The site on this target sets a mixed chemical problem: greasy and aromatic side chains lie close to several acidic ones. A binder has to cover the greasy part without leaving water-loving groups buried there, and still offer the acids something positive. The target is a carrier domain-containing protein from Pseudomonadota, and the binder is an 87-residue minibinder built from helices. The structures here are modelled, and every verdict on binding is a computed judgement from how a structure predictor rated the interface, not a laboratory measurement.

Target sequence: MYISVIEKIFKDVMYISEDTKIDVNKSLFLDYDMTSIDFIDFSFELKKNLNIDITPDTLWPINKMATLEENYSFKDKKWTHEGIFRLNRQLKFSDKVVINDSKIEFKELYKYFTIYYINQKLIHSLQNSE

Starting binder sequence: SSNREEKIRLTKELIATLKKTADPAKNEEALQDFLRLAPEIKKVKDELLIYTVKFAIGAMKVEGGIAEIERDKTIARLEQYLKEVQS

Folding the sequences together gives this model.
């Protein structure tokens, strides 16, 4: 389990006191004010401290899906059918998320970026990569 | 090399554009130009800058811009990179 180390790294990146309790089910973006730049720093600190092969795009692929895949997942301000399928596959690590709205805003998706999500994703990735 | 001079030019142009205007289309164009014409920005420490630019492009495309604090941080990373390339 990685929850304690994820929390420690997050606090270090955000300059949050070690005495502060972080809710593992709250959004790091929305509830703890993590910016995209903080997220990038956090992702690389996770990689370094855990010695794992992750990037900001593998940890949270939403930006890549919306901007770098030539309309495969996101087109004309809407998630495609394949995009919705892929969103749900990614957000299963946030426990029981079902996205049906092709016009769901990115801000709503940020709700699901939690310490719990990161922990589940790391467990899955490390068990499958061996 | 001419590659180093091009990196300096593109970095200066991107910094100038980000300081001059908040127009998402103009900001995205400058960000894309930086990313497209600087292919050797792929070293480990440079990956932070590459992702900073990629995420700014995403914000311009999808969210219509970036918050001023993120703009300032993006500029600061570009200015640090410029200093390193020039040394």
């Amino acid at each position: 389990m990685y929850i304690s180390v994820i929390e420690k790294i997050f606090k270090d990146v955000m300059y949050i006191s070690e005495d502060t309790k972080i809710d593992v089910n709250k959004s790091l973006f929305l509830d703890y004010d993590m910016t995209s730049i903080d997220f990038i720093d956090f992702s690389f600190e996770l990689k370094k401290n855990l010695n794992i092969d992750i990037t900001p795009d593998t940890l949270w692929p939403i930006n890549k899906m919306a901007t770098l895949e030539e309309n495969y997942s996101f087109k004309d301000k809407k998630w495609t059918h394949e995009g919705i399928f892929r969103l749900n596959r990614q957000l299963k690590f946030s426990d029981k998320v079902v996205i049906n709205d092709s016009k769901i805003e990115f801000k709503e998706l940020y709700k699901y970026f939690t310490i719990y999500y990161i922990n589940q994703k790391l467990i899955h990735s490390l068990q499958n990569s061996e | 090399s001419s590659n180093r001079e091009e990196k300096i030019r593109l970095t200066k142009e991107l910094i100038a554009t980000l300081k001059k205007t908040a127009d998402p289309a103009k900001n995205e164009e400058a960000l894309q130009d930086f990313l497209r014409l600087a292919p050797e920005i792929k070293k480990v420490k440079d990956e932070l800058l590459i992702y900073t630019v990629k995420f700014a492009i995403g914000a311009m495309k999808v969210e219509g811009g970036i918050a001023e604090i993120e703009r300032d941080k993006t500029i600061a990373r570009l200015e640090q990179y410029l200093k390193e390339v020039q040394s």

In the starting model, the binder's helix 3 supplies most of the greasy contact. Its Phe55 sits among the target's Ser36, Phe39, Ile40, Pro56 and Asn63, and its Tyr51 lies against Ile40, Phe44, Pro56 and Asp57. Helix 4 brings the positive charge: the binder's Lys73 and Arg77 form salt bridges with the target's Asp38 and Asp41. Each candidate below is compared with the best design so far, which at first is this starting binder.

## Candidate 1: position 74

Binder residue Thr74, on helix 4, only grazes the target's Ile37. Imagine a version of this binder that differs from the best design so far only by T74V. How would its affinity for the target compare?

Result: Comparable predicted affinity, roughly unchanged, so the best design stays as it is. Val74 still only grazes Ile37. The two side chains are similar in size, which probably explains why so little changes.

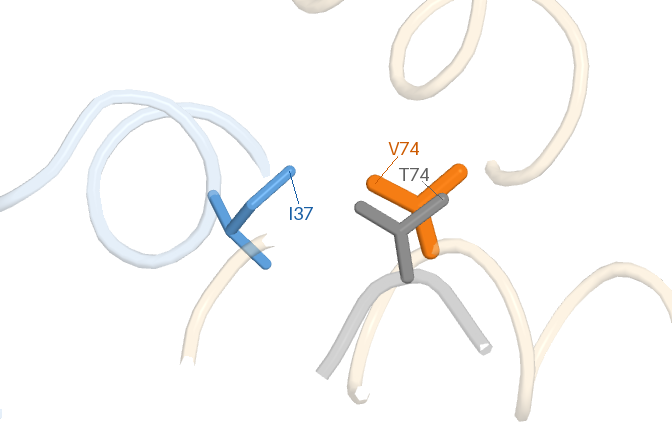
T74V beside the target's Ile37, with the old side chain in gray, the new one in orange and the target in blue. Dashes in these pictures mark polar contacts in a single prediction; some don't hold up in repeat predictions, and the text doesn't count them.

## Candidate 2: positions 55, 73 and 77

This candidate combines F55W/K73F/R77W. It replaces the central Phe55 on helix 3 and both helix 4 residues that pair with the target's Asp38 and Asp41. Is F55W/K73F/R77W likely to be harmful to binding?

Result: Yes, likely harmful, and by a large predicted margin; it is not carried forward. Trp55 reaches the target's Phe29 and Trp60 but loses Ile40 and Pro56. Phe73 keeps only Ile37, and Trp77 has no steady contact. Losing two positive charges beside acids is a plausible cause, though the three replacements cannot be separated.

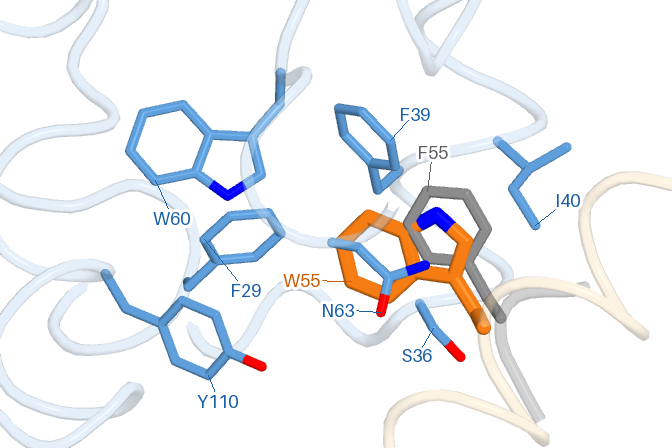
F55W near the target's Phe29, Ser36, Phe39, Ile40, Trp60, Asn63 and Tyr110.

## Candidate 3: position 55

Here Phe55 alone changes, giving up an aromatic ring that touches the target's Ser36, Phe39, Ile40, Pro56 and Asn63. Is F55E an upgrade?

Result: No, a downgrade, with a large predicted loss. The best design is unchanged. The model does not settle on a reliable placement for Glu55, so there are no new contacts to read. The likely reason is that a negative charge is a poor substitute for a greasy ring in this pocket.

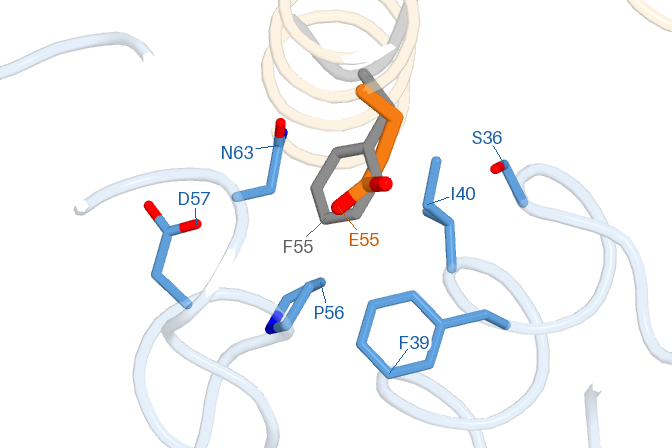
F55E near the target's Ser36, Phe39, Ile40, Pro56, Asp57 and Asn63.

## Candidate 4: positions 48, 55 and 73

L48A/F55L/K73R touches both helices. Leu48 rests on the target's Phe44, Phe55 fills the central pocket, and Lys73 contacts Ile37 and pairs with Asp38. Could L48A/F55L/K73R weaken the interaction with the target?

Result: Yes, it likely weakens it, and the predicted drop is large, so the best design stands. None of the three new side chains is placed with confidence. Arginine keeps the positive charge at 73, so the loss of greasy bulk at 48 and 55 may matter more, but this set cannot show which replacement is responsible.

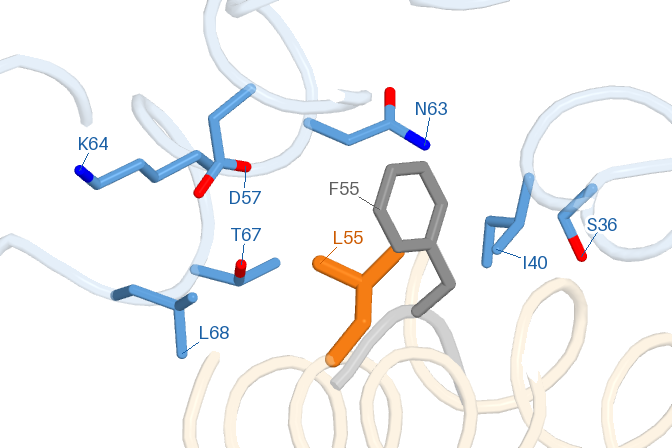
F55L near the target's Ser36, Ile40, Asp57, Asn63, Lys64, Thr67 and Leu68.

## Candidate 5: position 58

Binder residue Gly58, on helix 3, has no side chain and makes only slight contact with the target's Asn63 and Thr67. Would the G58N variant hurt the binder's grip on the target?

Result: Yes, it would weaken predicted binding, and by a wide margin; glycine stays. The modelled position of Asn58 is too uncertain to interpret. One possible reason is that asparagine puts a polar group close to the greasy Ala66 and Phe106, but the contacts cannot confirm it.

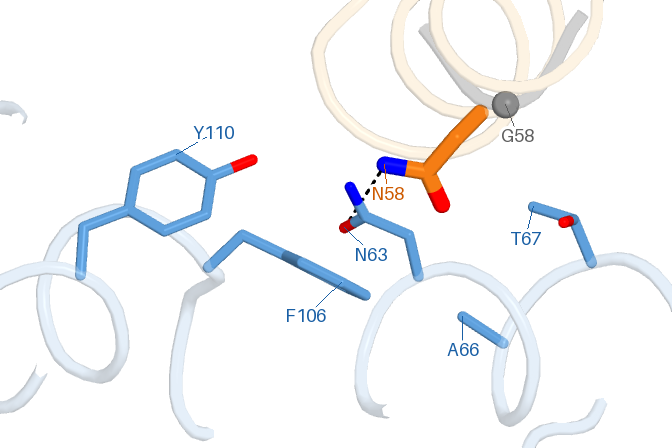
G58N near the target's Asn63, Ala66, Thr67, Phe106 and Tyr110.

## Candidate 6: position 51

Tyr51 of the binder lies against the target's Ile40, Phe44, Pro56 and Asp57. Imagine a version that differs from the best design so far only by Y51F, which removes the hydroxyl and keeps the ring. How would its affinity for the target compare?

Result: Comparable predicted affinity, roughly unchanged, and the best design is kept. Phe51 holds all four contacts and adds Thr55. The ring appears to do most of the work here.

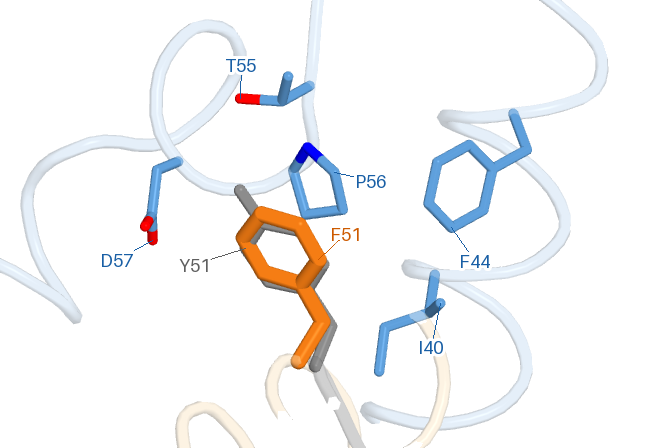
Y51F near the target's Ile40, Phe44, Thr55, Pro56 and Asp57.

## Candidate 7: positions 47, 51 and 73

E47L/Y51W/K73I alters Glu47, which lies against the target's Phe44, along with Tyr51 and the Lys73 that pairs with Asp38. Is E47L/Y51W/K73I likely to be harmful to binding?

Result: Yes, likely harmful, with a large predicted loss, and the set is dropped. None of the new side chains has a dependable position. Isoleucine cannot supply the positive charge that faced Asp38, which may contribute, but the three effects remain tangled.

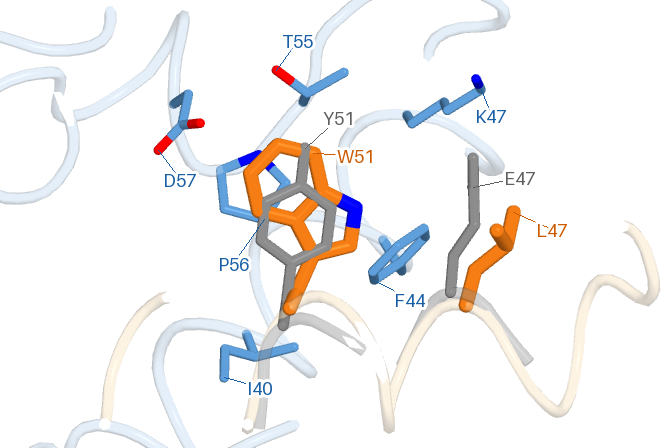
Y51W and E47L near the target's Ile40, Phe44, Lys47, Thr55, Pro56 and Asp57.

## Candidate 8: position 58

The model returns to Gly58, which still offers only its slight contact with the target's Asn63 and Thr67. Is G58F an upgrade?

Result: Yes, a predicted upgrade of clear but not dramatic size. G58F is carried forward in the new best design. Phe58 now covers Asn63, Thr67 and Phe106, while the salt bridge from Lys73 to Asp38 is no longer seen. The added aromatic surface against Phe106 probably outweighs that loss.

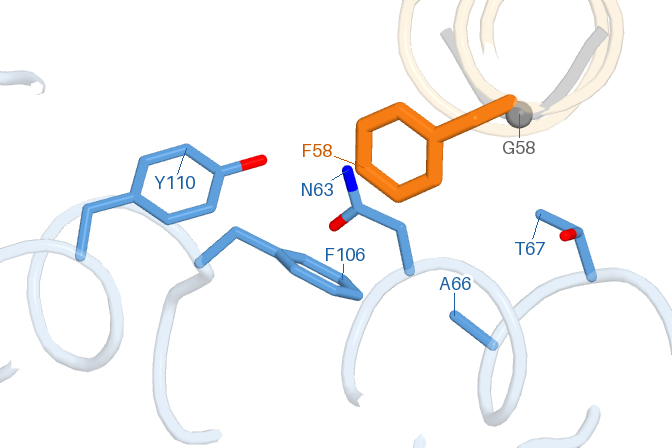
G58F near the target's Asn63, Ala66, Thr67, Phe106 and Tyr110.

## Candidate 9: position 51

In the best design so far, Tyr51 touches the target's Ile40, Phe44, Thr55, Pro56 and Asp57, and also hydrogen-bonds to Thr55. Could Y51W weaken the interaction with the target?

Result: Yes, it likely weakens it, a plain predicted loss, so tyrosine stays. Trp51 keeps every packing contact but loses the hydrogen bond. Because Y51F also lacks the hydroxyl and held level in the earlier background, tryptophan's extra bulk may matter more.

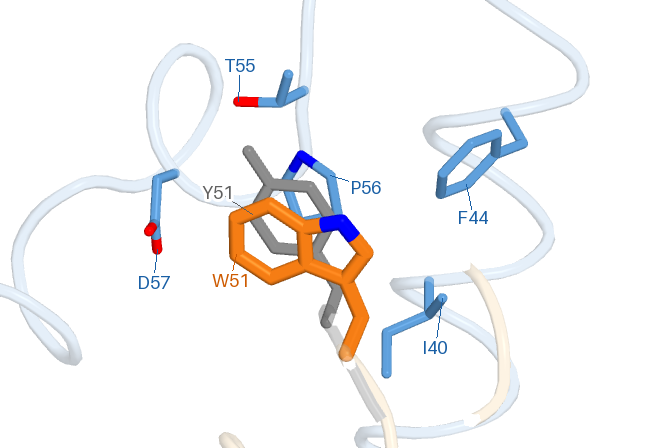
Y51W near the target's Ile40, Phe44, Thr55, Pro56 and Asp57.

## Candidate 10: positions 47, 51 and 62

E47D/Y51L/V62N changes three helix 3 residues. Glu47 touches Phe44 and pairs with the target's Lys47, Tyr51 makes the contacts just described, and Val62 rests on Phe106. Would the E47D/Y51L/V62N variant hurt the binder's grip on the target?

Result: Yes, it would weaken predicted binding severely, and the best design is unchanged. The new side chains have no trustworthy placement. The set removes an aromatic ring and swaps a greasy valine for a polar residue, either of which could plausibly cost binding.

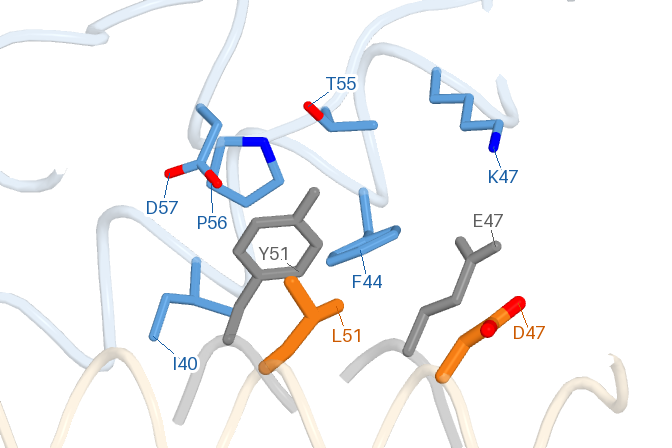
Y51L and E47D, laid onto the earlier design's pose, near the target's Ile40, Phe44, Lys47, Thr55, Pro56 and Asp57.

## Candidate 11: positions 35, 54 and 80

The binder's Leu35, on helix 2, touches the target's Leu68. Lys54 also touches Leu68 and pairs with Asp57, while Gln80 has no steady contact. Imagine a version that differs from the best design so far only by L35E/K54S/Q80E. How would its affinity for the target compare?

Result: Higher predicted affinity, by a large margin. All three replacements are carried forward. Yet none of the new side chains steadily touches the target. Elsewhere, Glu63 hydrogen-bonds to Tyr110 and Glu70 to Ser36, while Tyr51 loses Thr55 and Lys61 loses Thr67. These shifts do not clearly explain the size of the gain, and no single replacement can claim it.

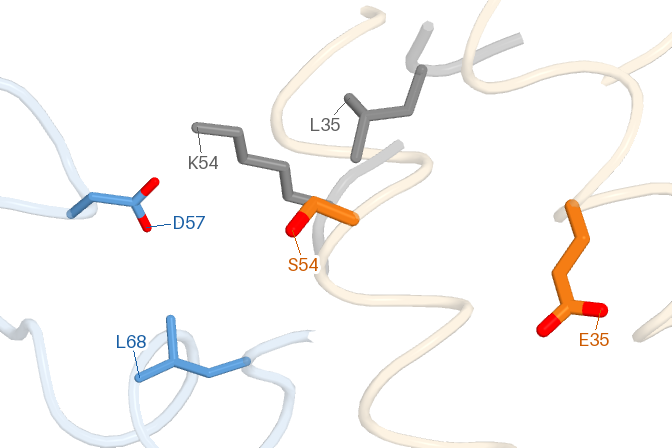
K54S and L35E near the target's Asp57 and Leu68.

## Candidate 12: position 73

Lys73 now touches the target's Thr35 and again pairs with Asp38. Is K73L likely to be harmful to binding?

Result: Yes, likely harmful, with a large predicted loss, so lysine remains. Leu73 makes only faint contact with Thr35 and Ile37, and Phe55 loses Ile40 and Pro56. Since this is a single replacement, the loss belongs to it, and the missing positive charge beside Asp38 is the likely reason.

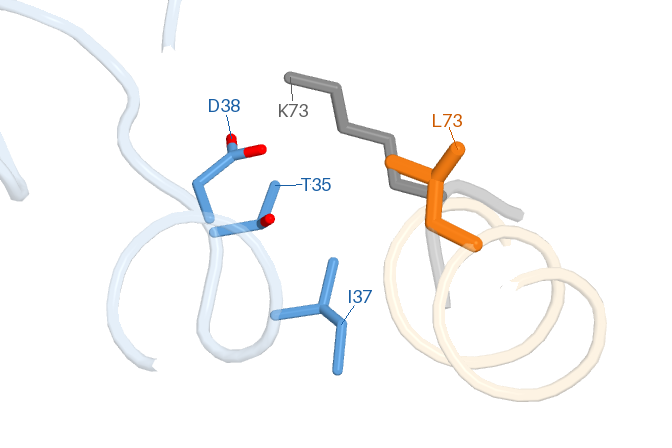
K73L near the target's Thr35, Ile37 and Asp38.

## Candidate 13: positions 51, 62 and 77

Y51F/V62I/R77K makes three conservative changes: at Tyr51 in the greasy patch, at Val62 against the target's Phe106, and at Arg77, which touches Ile37 and pairs with Asp41. Is Y51F/V62I/R77K an upgrade?

Result: No, a predicted downgrade, and a large one; the set is not kept. Lys77 keeps its salt bridge and Ile62 adds Phe74, but Phe51 loses Phe44, and Phe55 loses Phe39, Ile40 and Pro56. The disturbed greasy core may be the cause. What disturbs it is unclear, since Y51F alone held level in the starting background.

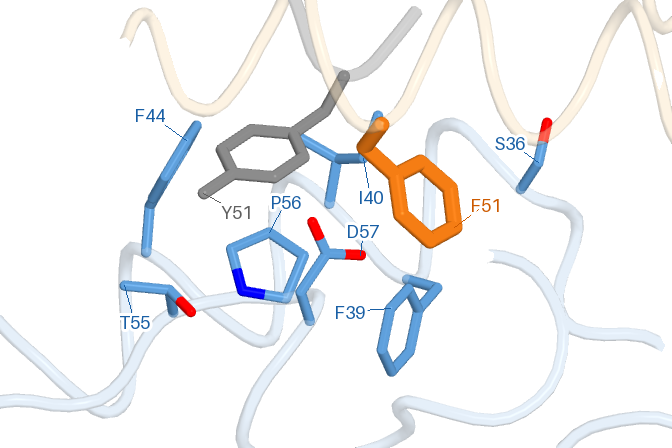
Y51F near the target's Ser36, Phe39, Ile40, Phe44, Thr55, Pro56 and Asp57.

## Candidate 14: positions 55, 63 and 86

F55M/E63F/Q86E replaces the central Phe55, the Glu63 that hydrogen-bonds to the target's Tyr110, and Gln86, which has no steady contact. Could F55M/E63F/Q86E weaken the interaction with the target?

Result: Unlikely; predicted binding should stay similar, and the best design is retained. Met55 keeps only Ser36 and Phe39, while Phe63 lies against Phe106 and Tyr110. New aromatic contact at 63 may offset what is lost at 55.

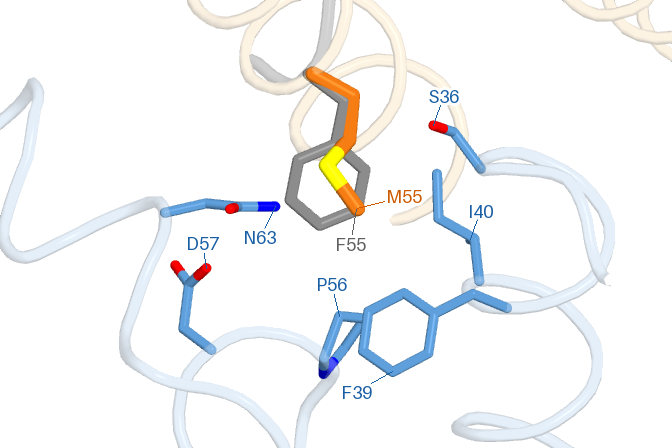
F55M near the target's Ser36, Phe39, Ile40, Pro56, Asp57 and Asn63.

## Candidate 15: positions 47, 58 and 63

E47I/F58H/E63M changes Glu47 beside the target's Phe44, Phe58 among Asn63, Ala66, Thr67 and Phe106, and Glu63 with its hydrogen bond to Tyr110. Would the E47I/F58H/E63M variant hurt the binder's grip on the target?

Result: Yes, it would weaken predicted binding by a large margin, so the set is left out. Ile47 still covers Phe44, but His58 loses Ala66 and Met63 hardly meets Tyr110. A more polar ring at 58 and the lost hydrogen bond are both plausible contributors.

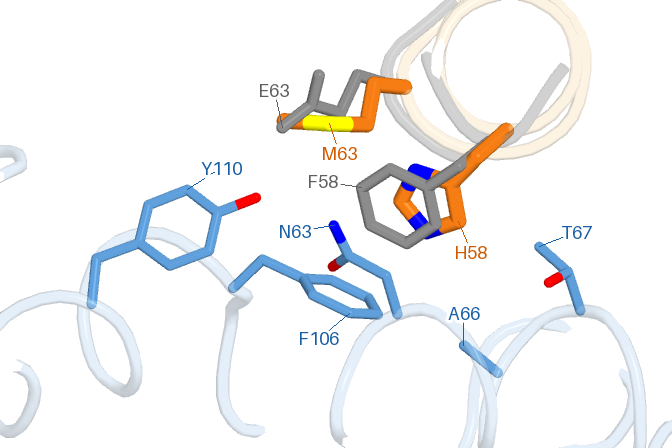
F58H and E63M near the target's Asn63, Ala66, Thr67, Phe106 and Tyr110.

## Candidate 16: position 47

Glu47 of the binder lies against the target's Phe44, with the target's Lys47 nearby. Imagine a version that differs from the best design so far only by E47R, which reverses the charge. How would its affinity for the target compare?

Result: Comparable predicted affinity, roughly unchanged, so glutamate stays. Arg47 still covers Phe44, although Leu48 no longer does. The sign of the charge seems to matter little here.

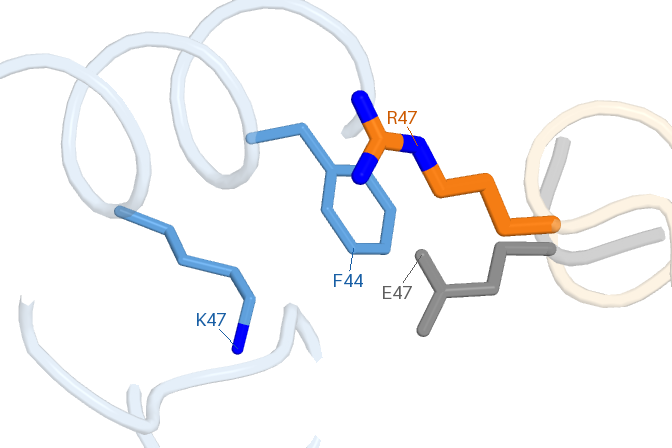
E47R near the target's Phe44 and Lys47.

## The design that stands

The overall best is the starting binder with L35E, K54S, G58F and Q80E, and it is predicted to bind far better than the start.

Final binder sequence: SSNREEKIRLTKELIATLKKTADPAKNEEALQDFERLAPEIKKVKDELLIYTVSFAIFAMKVEGGIAEIERDKTIARLEEYLKEVQS

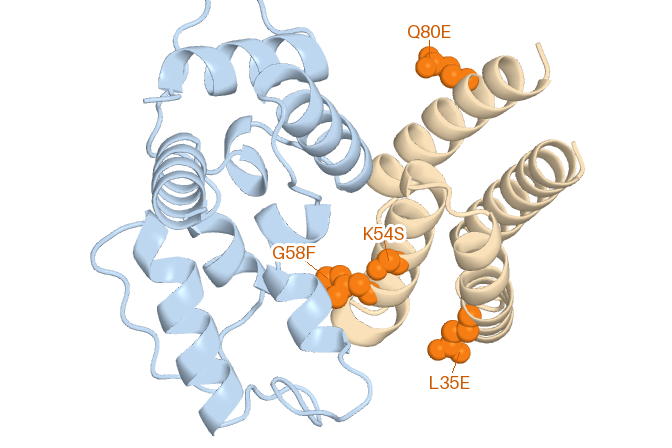
The whole final complex, with the target in pale blue, the binder in pale orange and the side chains that differ from the start as orange spheres.

## What this target wants from a binder

The predictions favor a greasy, aromatic face on helix 3. Position 55 suits phenylalanine, and glutamate there is strongly disfavored; methionine held level only alongside other changes. Position 51 wants a ring of moderate size: phenylalanine matched tyrosine on its own, while tryptophan did worse. Position 58 rewards phenylalanine over glycine, and asparagine is best avoided. Position 62 probably benefits from staying greasy against Phe106, though it was never tested alone.

Helix 4 should answer the target's acids. Lysine at 73 looks important, since leucine alone brought a large predicted loss. Arginine at 77 pairs with Asp41, but its changes always came with others, so its own weight is uncertain. Positions 47 and 74 look tolerant, as E47R and T74V each held level.

The gain from L35E/K54S/Q80E is a caution: contacts with the target do not account for every predicted improvement, and these three are best treated as a set until each is tested separately.